# Designing a minibinder around an acidic spot on a DUF2790 protein

The most distinctive residue at this site is an aspartate with a lysine close by, set among tyrosines and greasy side chains. The target is a bacterial DUF2790 domain-containing protein. Every structure and outcome below comes from a structure prediction model, not from an experiment.

Target sequence: MNVSKYLVAFVLLGGASFAQAKVSVEKLNEKYQNESTVTMREYAASTGKPAPLIRDYAYGMKIDVAKLVHTTKDISTCGNFKKIMSYEDSQGTLHSVRYTMQGQCVNQR

Starting minibinder sequence: MVKKSKSLLSIKQQAIKIMQSFFYEKESDVREKIEKLLKAAEAALSKKKRRKVRKLMKKIQRNFGPKNILYIFEKLLQFFAELED

Co-folded model of the target and the binder:
Amino acid sequence: MNVSKYLVAFVLLGGASFAQAKVSVEKLNEKYQNESTVTMREYAASTGKPAPLIRDYAYGMKIDVAKLVHTTKDISTCGNFKKIMSYEDSQGTLHSVRYTMQGQCVNQR
Amino acid sequence: MVKKSKSLLSIKQQAIKIMQSFFYEKESDVREKIEKLLKAAEAALSKKKRRKVRKLMKKIQRNFGPKNILYIFEKLLQFFAELED
């Protein structure tokens, strides 16, 4: 009886801390993606071009950057976070490419 | 050792070529090419901008790897865009 009460309290404390950190990164990923979408919609309108859709980077994807237009902010985390790089290609077409960045871990060797 | 303003534009074009070939070359060769590129940029720049190049080089060294390849090229492209202004 008493042992199960301690196990429940221990699990709740550990689980809550981990879950809150994950939610914070996901919230920033979403915020920065929304900022990128708004910025590129405005840029596209000002240049008379179609606004780009965000595509996930895949190996072999052609990355032709003639002009860098916008990048999302880095997130301070040990784990993964999303970055979106938005640019004009050599033909003037707008692109937004989302990729995963692994953050800095103190004990990484 | 080239000290022309046009050398910076050539360096930007070389960075784009390295980005396009990254997955077809050895990682150590790509790292060496990027480091040589930034050293050439450092030699062509004013004292203040040289410190920015050194900070960028450390950031790239800290993050170098296939998981972070677009991050590395994003930072290179941002740096060269700032130099054009």

That aspartate is the target's D74, and its neighbor is K83. Around them lie the target's Y57, Y59 and Y99, and the nonpolar I63, V65, L68 and M85. In the starting pose, the binder covers this surface mostly with its first and fourth helices and the loop before the fourth. The starting design is the first baseline; a design replaces it only by outperforming it.

## Y to I at position 71

Y71 sits on the binder's helix 4. It hydrogen-bonds to the target's D74 and lies against D74, K83, Y99 and M101. What happens when isoleucine takes its place?

Prediction: the design underperforms the baseline in silico, and the baseline stays. The model no longer finds a pose it trusts, so there are no new contacts to read. Isoleucine is nonpolar and cannot hydrogen-bond to D74 through its side chain, which probably matters here.

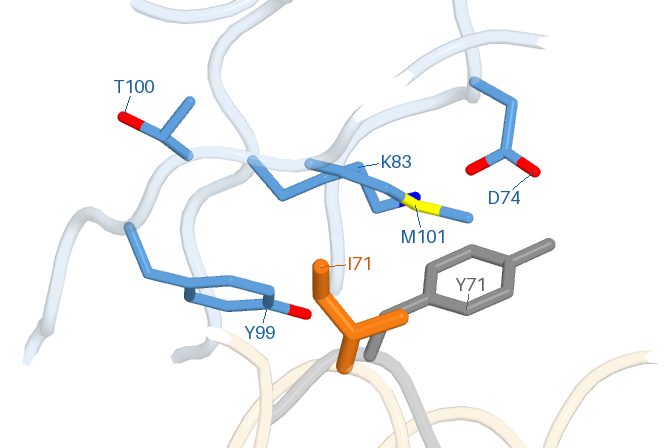
Y to I at position 71, with the old side chain in gray, the new one in orange and the target's D74, K83, Y99, T100 and M101 in blue. The close-ups each come from a single predicted structure, whose polar contacts are dashed; a bond that most other predictions lack is treated as absent in the text.

## L to G at position 70 and Y to M at position 71

The binder's L70, next to Y71 on helix 4, packs against the target's Y57, I63 and Y99. This design removes its side chain and also puts methionine at 71. Can a flexible, greasy residue stand in for the tyrosine?

Prediction: it underperforms in silico, so neither mutation is kept. The pose is again uncertain. Glycine leaves nothing to cover the target's nonpolar patch, and methionine lacks the hydroxyl, but the pair cannot be separated.

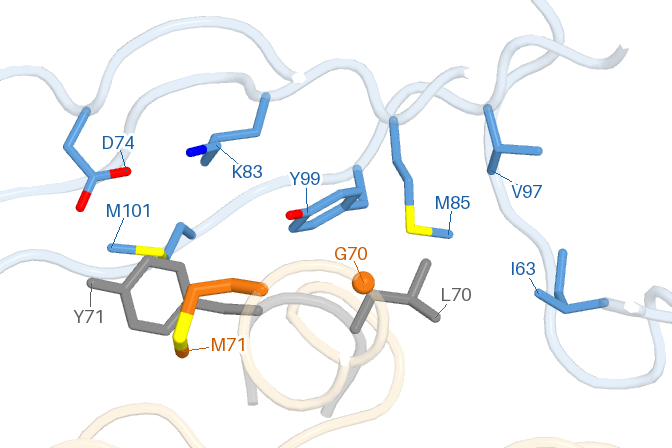
L to G at position 70 and Y to M at position 71, near the target's I63, D74, K83, M85, V97, Y99 and M101.

## L to D and Y to D at positions 70 and 71

Now both neighbors become aspartate: L70, which covers Y57, I63 and Y99 on the target, and Y71, which bonds to D74. How does the site receive two acids?

Prediction: the design underperforms by a wide margin in silico, and the baseline is unchanged. No reliable pose emerges. A likely reason is charge: the new acids would sit near the target's own D74, and one replaces a greasy residue.

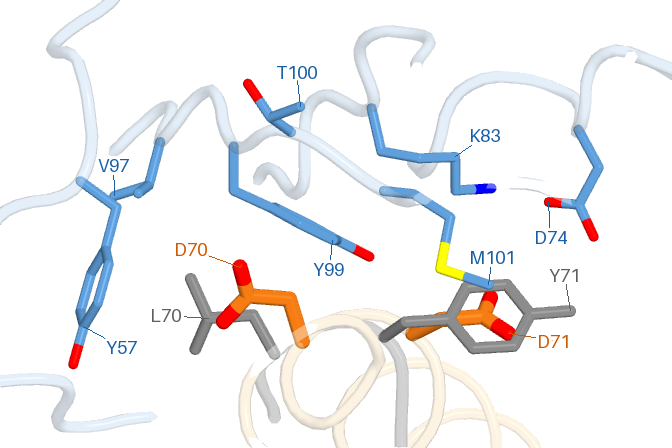
L to D at position 70 and Y to D at position 71, laid onto the earlier design's pose, near the target's Y57, D74, K83, V97, Y99, T100 and M101.

## F to G at position 23

F23, on the binder's helix 1, rests against the target's Y57 and Y59. Glycine strips away the whole ring. How much does the baseline depend on it?

Prediction: the design roughly matches the baseline in silico, and the mutation is not adopted. G23 only grazes the target's Y59. In this baseline, the ring's contacts appear to add little, though the contacts alone do not show why its loss is tolerated.

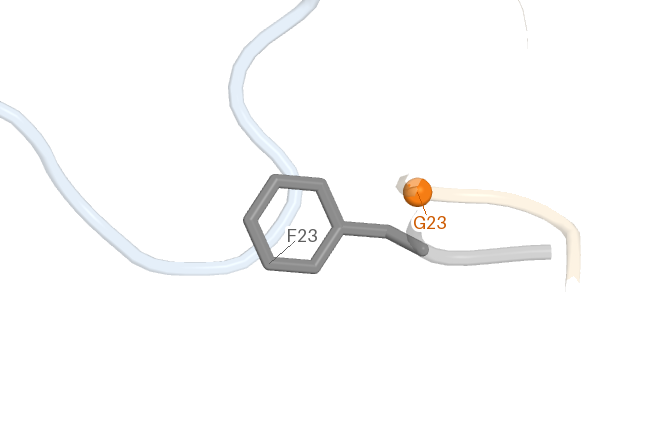
F to G at position 23, with the old binder laid onto the new pose and no target residue close enough to be drawn.

## Y to F at position 24 and N to R at position 68

Y24, on helix 1, has no lasting contact with the target. N68, in the loop before helix 4, packs against the target's M101. Does trimming a hydroxyl at 24 and adding a long, charged side chain at 68 change the ranking?

Prediction: there is no clear difference from the baseline in silico, and neither mutation is carried forward. F24 still makes no steady contact. R68 keeps M101 and its side chain hydrogen-bonds to the backbone of the target's Q102. That extra bond brings no visible gain, perhaps because it lies at an exposed edge.

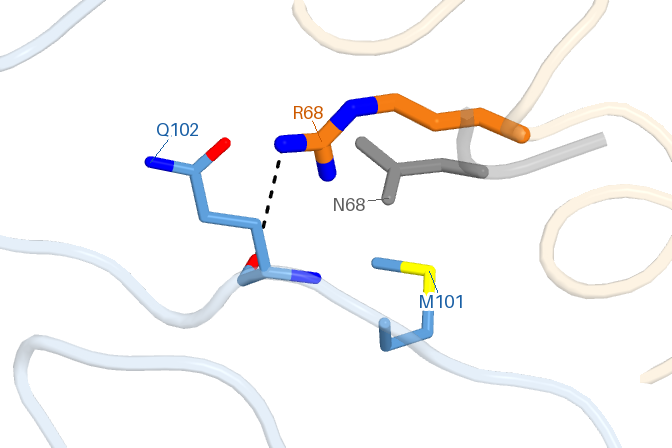
N to R at position 68, near the target's M101 and Q102.

## Y to R at position 71 and E to A at position 74

E74 lies one helical turn after L70. It forms a salt bridge with the target's K83, hydrogen-bonds to Y99 and packs on T71 and M85, despite the like charge of nearby D74. Here it becomes alanine, while Y71 becomes arginine. Could a positive charge facing D74 make up for the lost acid?

Prediction: no, the design underperforms in silico and the baseline holds. The model commits to no pose. Alanine cannot pair with K83, and arginine brings a like charge near that lysine; either could contribute.

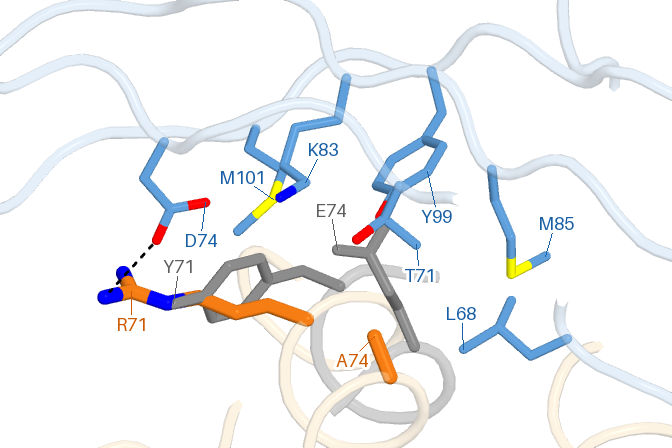
Y to R at position 71 and E to A at position 74, near the target's L68, T71, D74, K83, M85, Y99 and M101.

## R to Q at position 62 and E to Y at position 74

R62, on helix 3, packs against the target's Q104. It becomes glutamine, while E74, the partner of K83 and Y99, becomes tyrosine. Will an aromatic ring serve in place of the acid?

Prediction: the design falls behind the baseline in silico, and both mutations are dropped. Its pose is not dependable. Tyrosine is bulkier than glutamate and carries no charge to offer K83, a plausible cost, though the change at 62 may share the blame.

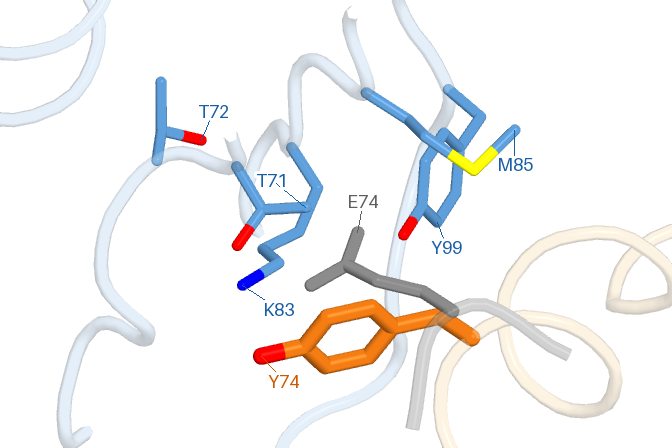
E to Y at position 74, near the target's T71, T72, K83, M85 and Y99.

## Q to K at position 20

Q20, on helix 1, makes only slight contact with the target's I63. What does a lysine do there?

Prediction: the design outperforms the baseline in silico and becomes the new baseline, carrying K20. Yet K20 itself has no steady contact with the target. Elsewhere, the binder's F73 now packs on I63, while M19 lets go of it. These contacts do not explain the gain.

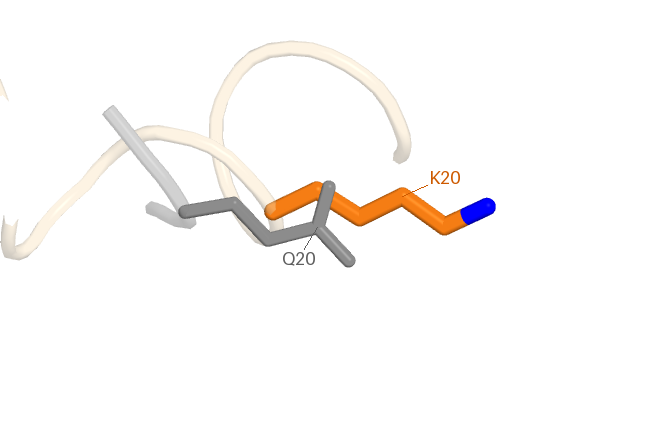
Q to K at position 20, with the old binder laid onto the new pose and no target residue close enough to be drawn.

## F to G at position 23 and L to M at position 70

In the K20 baseline, F23 packs on the target's I63, and L70 on Y57, M85 and Y99. Glycine goes in at 23 and methionine at 70. Does the pair help or hurt?

Prediction: the design underperforms in silico, leaving the K20 baseline in place. G23 merely brushes Y59 and G60. M70 covers Y57, I63 and Y99, and K20 gains a salt bridge with the target's D64, but F73 loses I63. Lost nonpolar cover around I63 may outweigh the new charge pair.

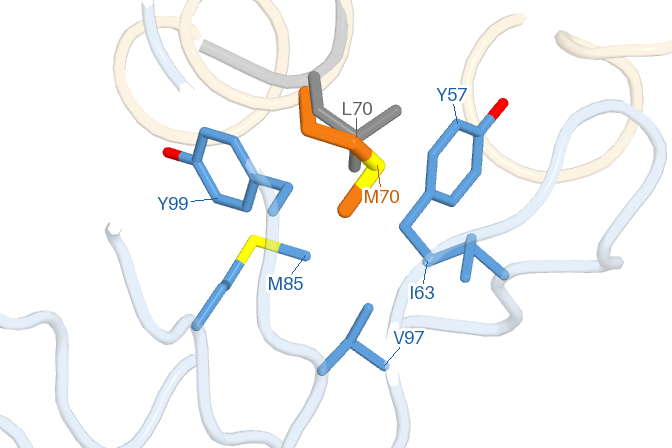
L to M at position 70, near the target's Y57, I63, M85, V97 and Y99.

## E to S at position 74 and L to F at position 77

L77, further along helix 4, packs on the target's V65 and L68. It becomes phenylalanine, while E74 becomes serine, which is small and polar but uncharged. Is polarity enough at 74, and is there room at 77?

Prediction: the design underperforms by a wide margin in silico, and nothing is kept. The pose is lost. Serine cannot form the salt bridge with K83, and phenylalanine is larger than leucine; the two effects are not separated.

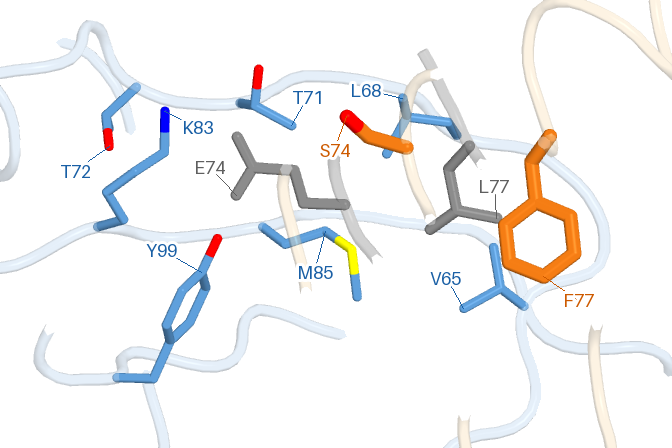
E to S at position 74 and L to F at position 77, near the target's V65, L68, T71, T72, K83, M85 and Y99.

## L to I at position 70 and E to D at position 74

These swaps are conservative. Isoleucine replaces L70, which touches Y57, M85 and Y99, and aspartate replaces E74, keeping the negative charge that meets K83. Are close relatives good enough?

Prediction: the design lands far below the baseline in silico, so L70 and E74 remain. No trusted pose appears. Aspartate is one carbon shorter than glutamate and may not reach as well, while isoleucine has a different shape from leucine; either may be at fault.

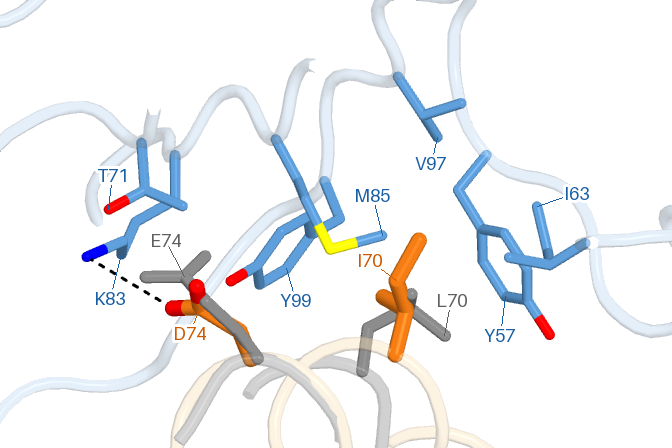
L to I at position 70 and E to D at position 74, near the target's Y57, I63, T71, K83, M85, V97 and Y99.

## K to I at position 67 and L to M at position 70

K67, in the loop before helix 4, makes only passing contact with the target's T100 and Q102. It becomes isoleucine, and L70, packed on Y57, M85 and Y99, becomes methionine. What does this greasier pair do?

Prediction: the design outperforms the baseline by a wide margin in silico. The new baseline carries K20, I67 and M70. I67 packs on Q102, where N68 now joins it, and M70 keeps all three of L70's contacts; Y71 gives up K83. Added nonpolar cover from I67 is a reasonable explanation, but the credit cannot be divided.

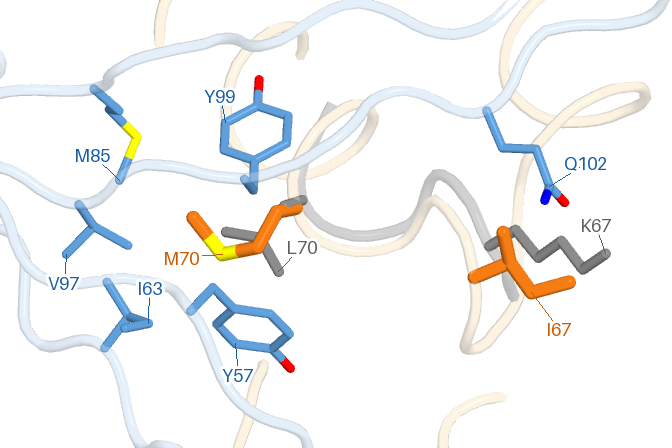
K to I at position 67 and L to M at position 70, near the target's Y57, I63, M85, V97, Y99 and Q102.

## F to Q at position 22 and A to Q at position 81

Neither F22, on helix 1, nor A81, near the end of helix 4, has a steady contact with the target. Can glutamines recruit new ones?

Prediction: the design underperforms in silico, and both mutations are discarded. Q81 does pack on the target's L68 and hydrogen-bond to its backbone, while Q22 only skims Y57. But M70 loses M85, and Y24 loses K62. The new polar contact may not repay those losses.

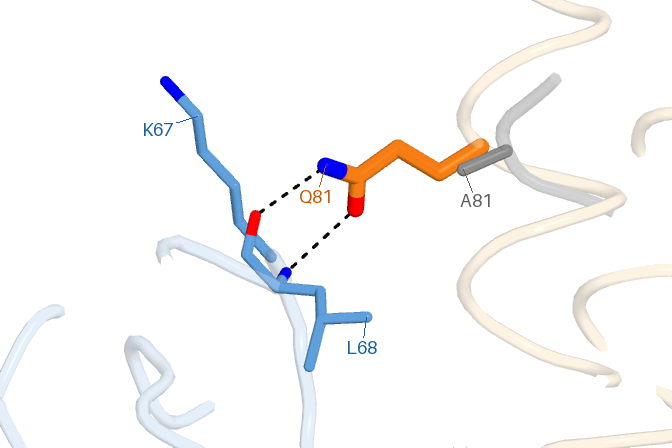
A to Q at position 81, near the target's K67 and L68.

## F to G at position 23 in the K20, I67, M70 baseline

In this baseline, F23 packs on the target's K62 and I63, and its backbone hydrogen-bonds to K62. Does removing the ring matter now?

Prediction: the design underperforms by a wide margin in silico, and F23 stays. G23 just touches Y59. K20 pairs with D64 and M19 reaches I63, but F73 loses both I63 and V65. Glycine offers no nonpolar side chain, so F23 may help hold the arrangement in this context.

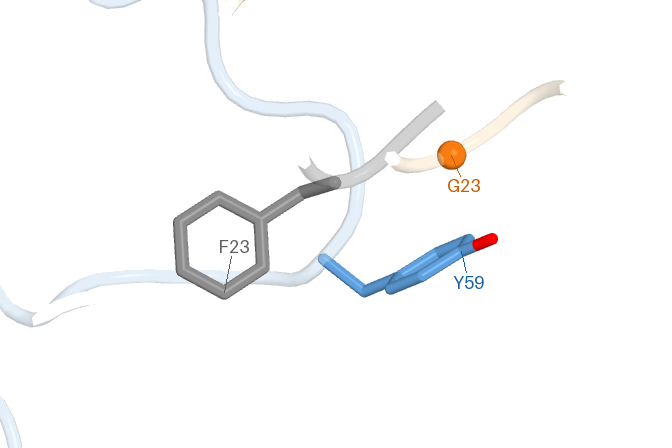
F to G at position 23, with the old binder laid onto the new pose, near the target's Y59.

## F to L at position 23 and M to Q at position 70

Leucine keeps F23 greasy but removes its ring. Glutamine makes M70, packed on the target's Y57, M85 and Y99, polar. Which property does the site notice?

Prediction: the design trails the baseline badly in silico, and neither mutation survives. The model offers no secure pose. Glutamine's polar end suits a largely nonpolar pocket poorly, a likely factor, though the loss of the ring at 23 is not ruled out.

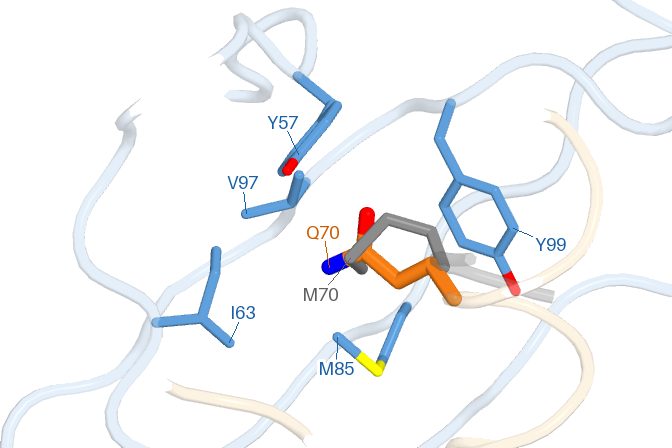
M to Q at position 70, near the target's Y57, I63, M85, V97 and Y99.

## F to M at position 23 and I to Y at position 69

I69, at the start of helix 4, packs on the target's Y57. It becomes tyrosine, while F23 becomes methionine. Can the binder trade its greasy contacts this way?

Prediction: the design underperforms by a wide margin in silico, so the baseline stands. M23 packs on Y59 instead of K62 and I63, and Y69 has no steady contact. Y71 regains K83, but M70 loses M85 and N68 loses Q102. Tyrosine's greater bulk at 69 may disturb the fit, though the change at 23 is equally suspect.

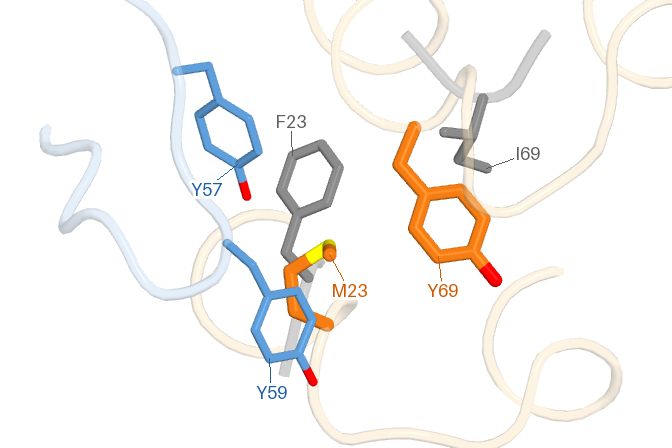
F to M at position 23 and I to Y at position 69, with the old binder laid onto the new pose, near the target's Y57 and Y59.

## The best design

The overall best is the baseline carrying Q to K at 20, K to I at 67 and L to M at 70. It outperforms the starting design by a wide margin in silico, with a confidently predicted interface.

Best minibinder sequence: MVKKSKSLLSIKQQAIKIMKSFFYEKESDVREKIEKLLKAAEAALSKKKRRKVRKLMKKIQRNFGPINIMYIFEKLLQFFAELED

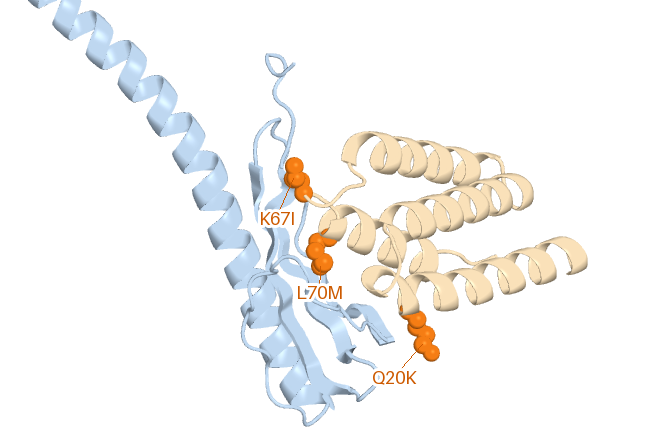
The whole final complex, with the target in pale blue, the binder in pale orange and the side chains that differ from the start as orange spheres.

## What this target wants from a binder

The predictions favor a helix that presents both polar and greasy side chains. At 71, keep tyrosine, which meets D74, Y99 and M101; isoleucine alone is enough to lower the ranking. At 74, glutamate looks best, pairing with K83 and Y99. Alanine, tyrosine, serine and aspartate all accompany losses, but always alongside another mutation.

At 70, favor a flexible nonpolar residue, leucine or methionine, against Y57, M85 and Y99. Designs with glycine, aspartate, isoleucine or glutamine there all fall behind, again in combinations. Isoleucine at 67 looks promising over Q102, though it was tried only together with methionine at 70. Lysine at 20 helps on its own, for reasons the contacts leave open.

Position 23 depends on context: glycine is tolerated in the starting design but costly in the best one, where phenylalanine is the safer choice. Leucine at 77 sits well against V65 and L68. Above all, avoid placing acids at 70 and 71 near D74, and do not assume that an added hydrogen bond at the edge, as at 68 or 81, will improve the predicted binding.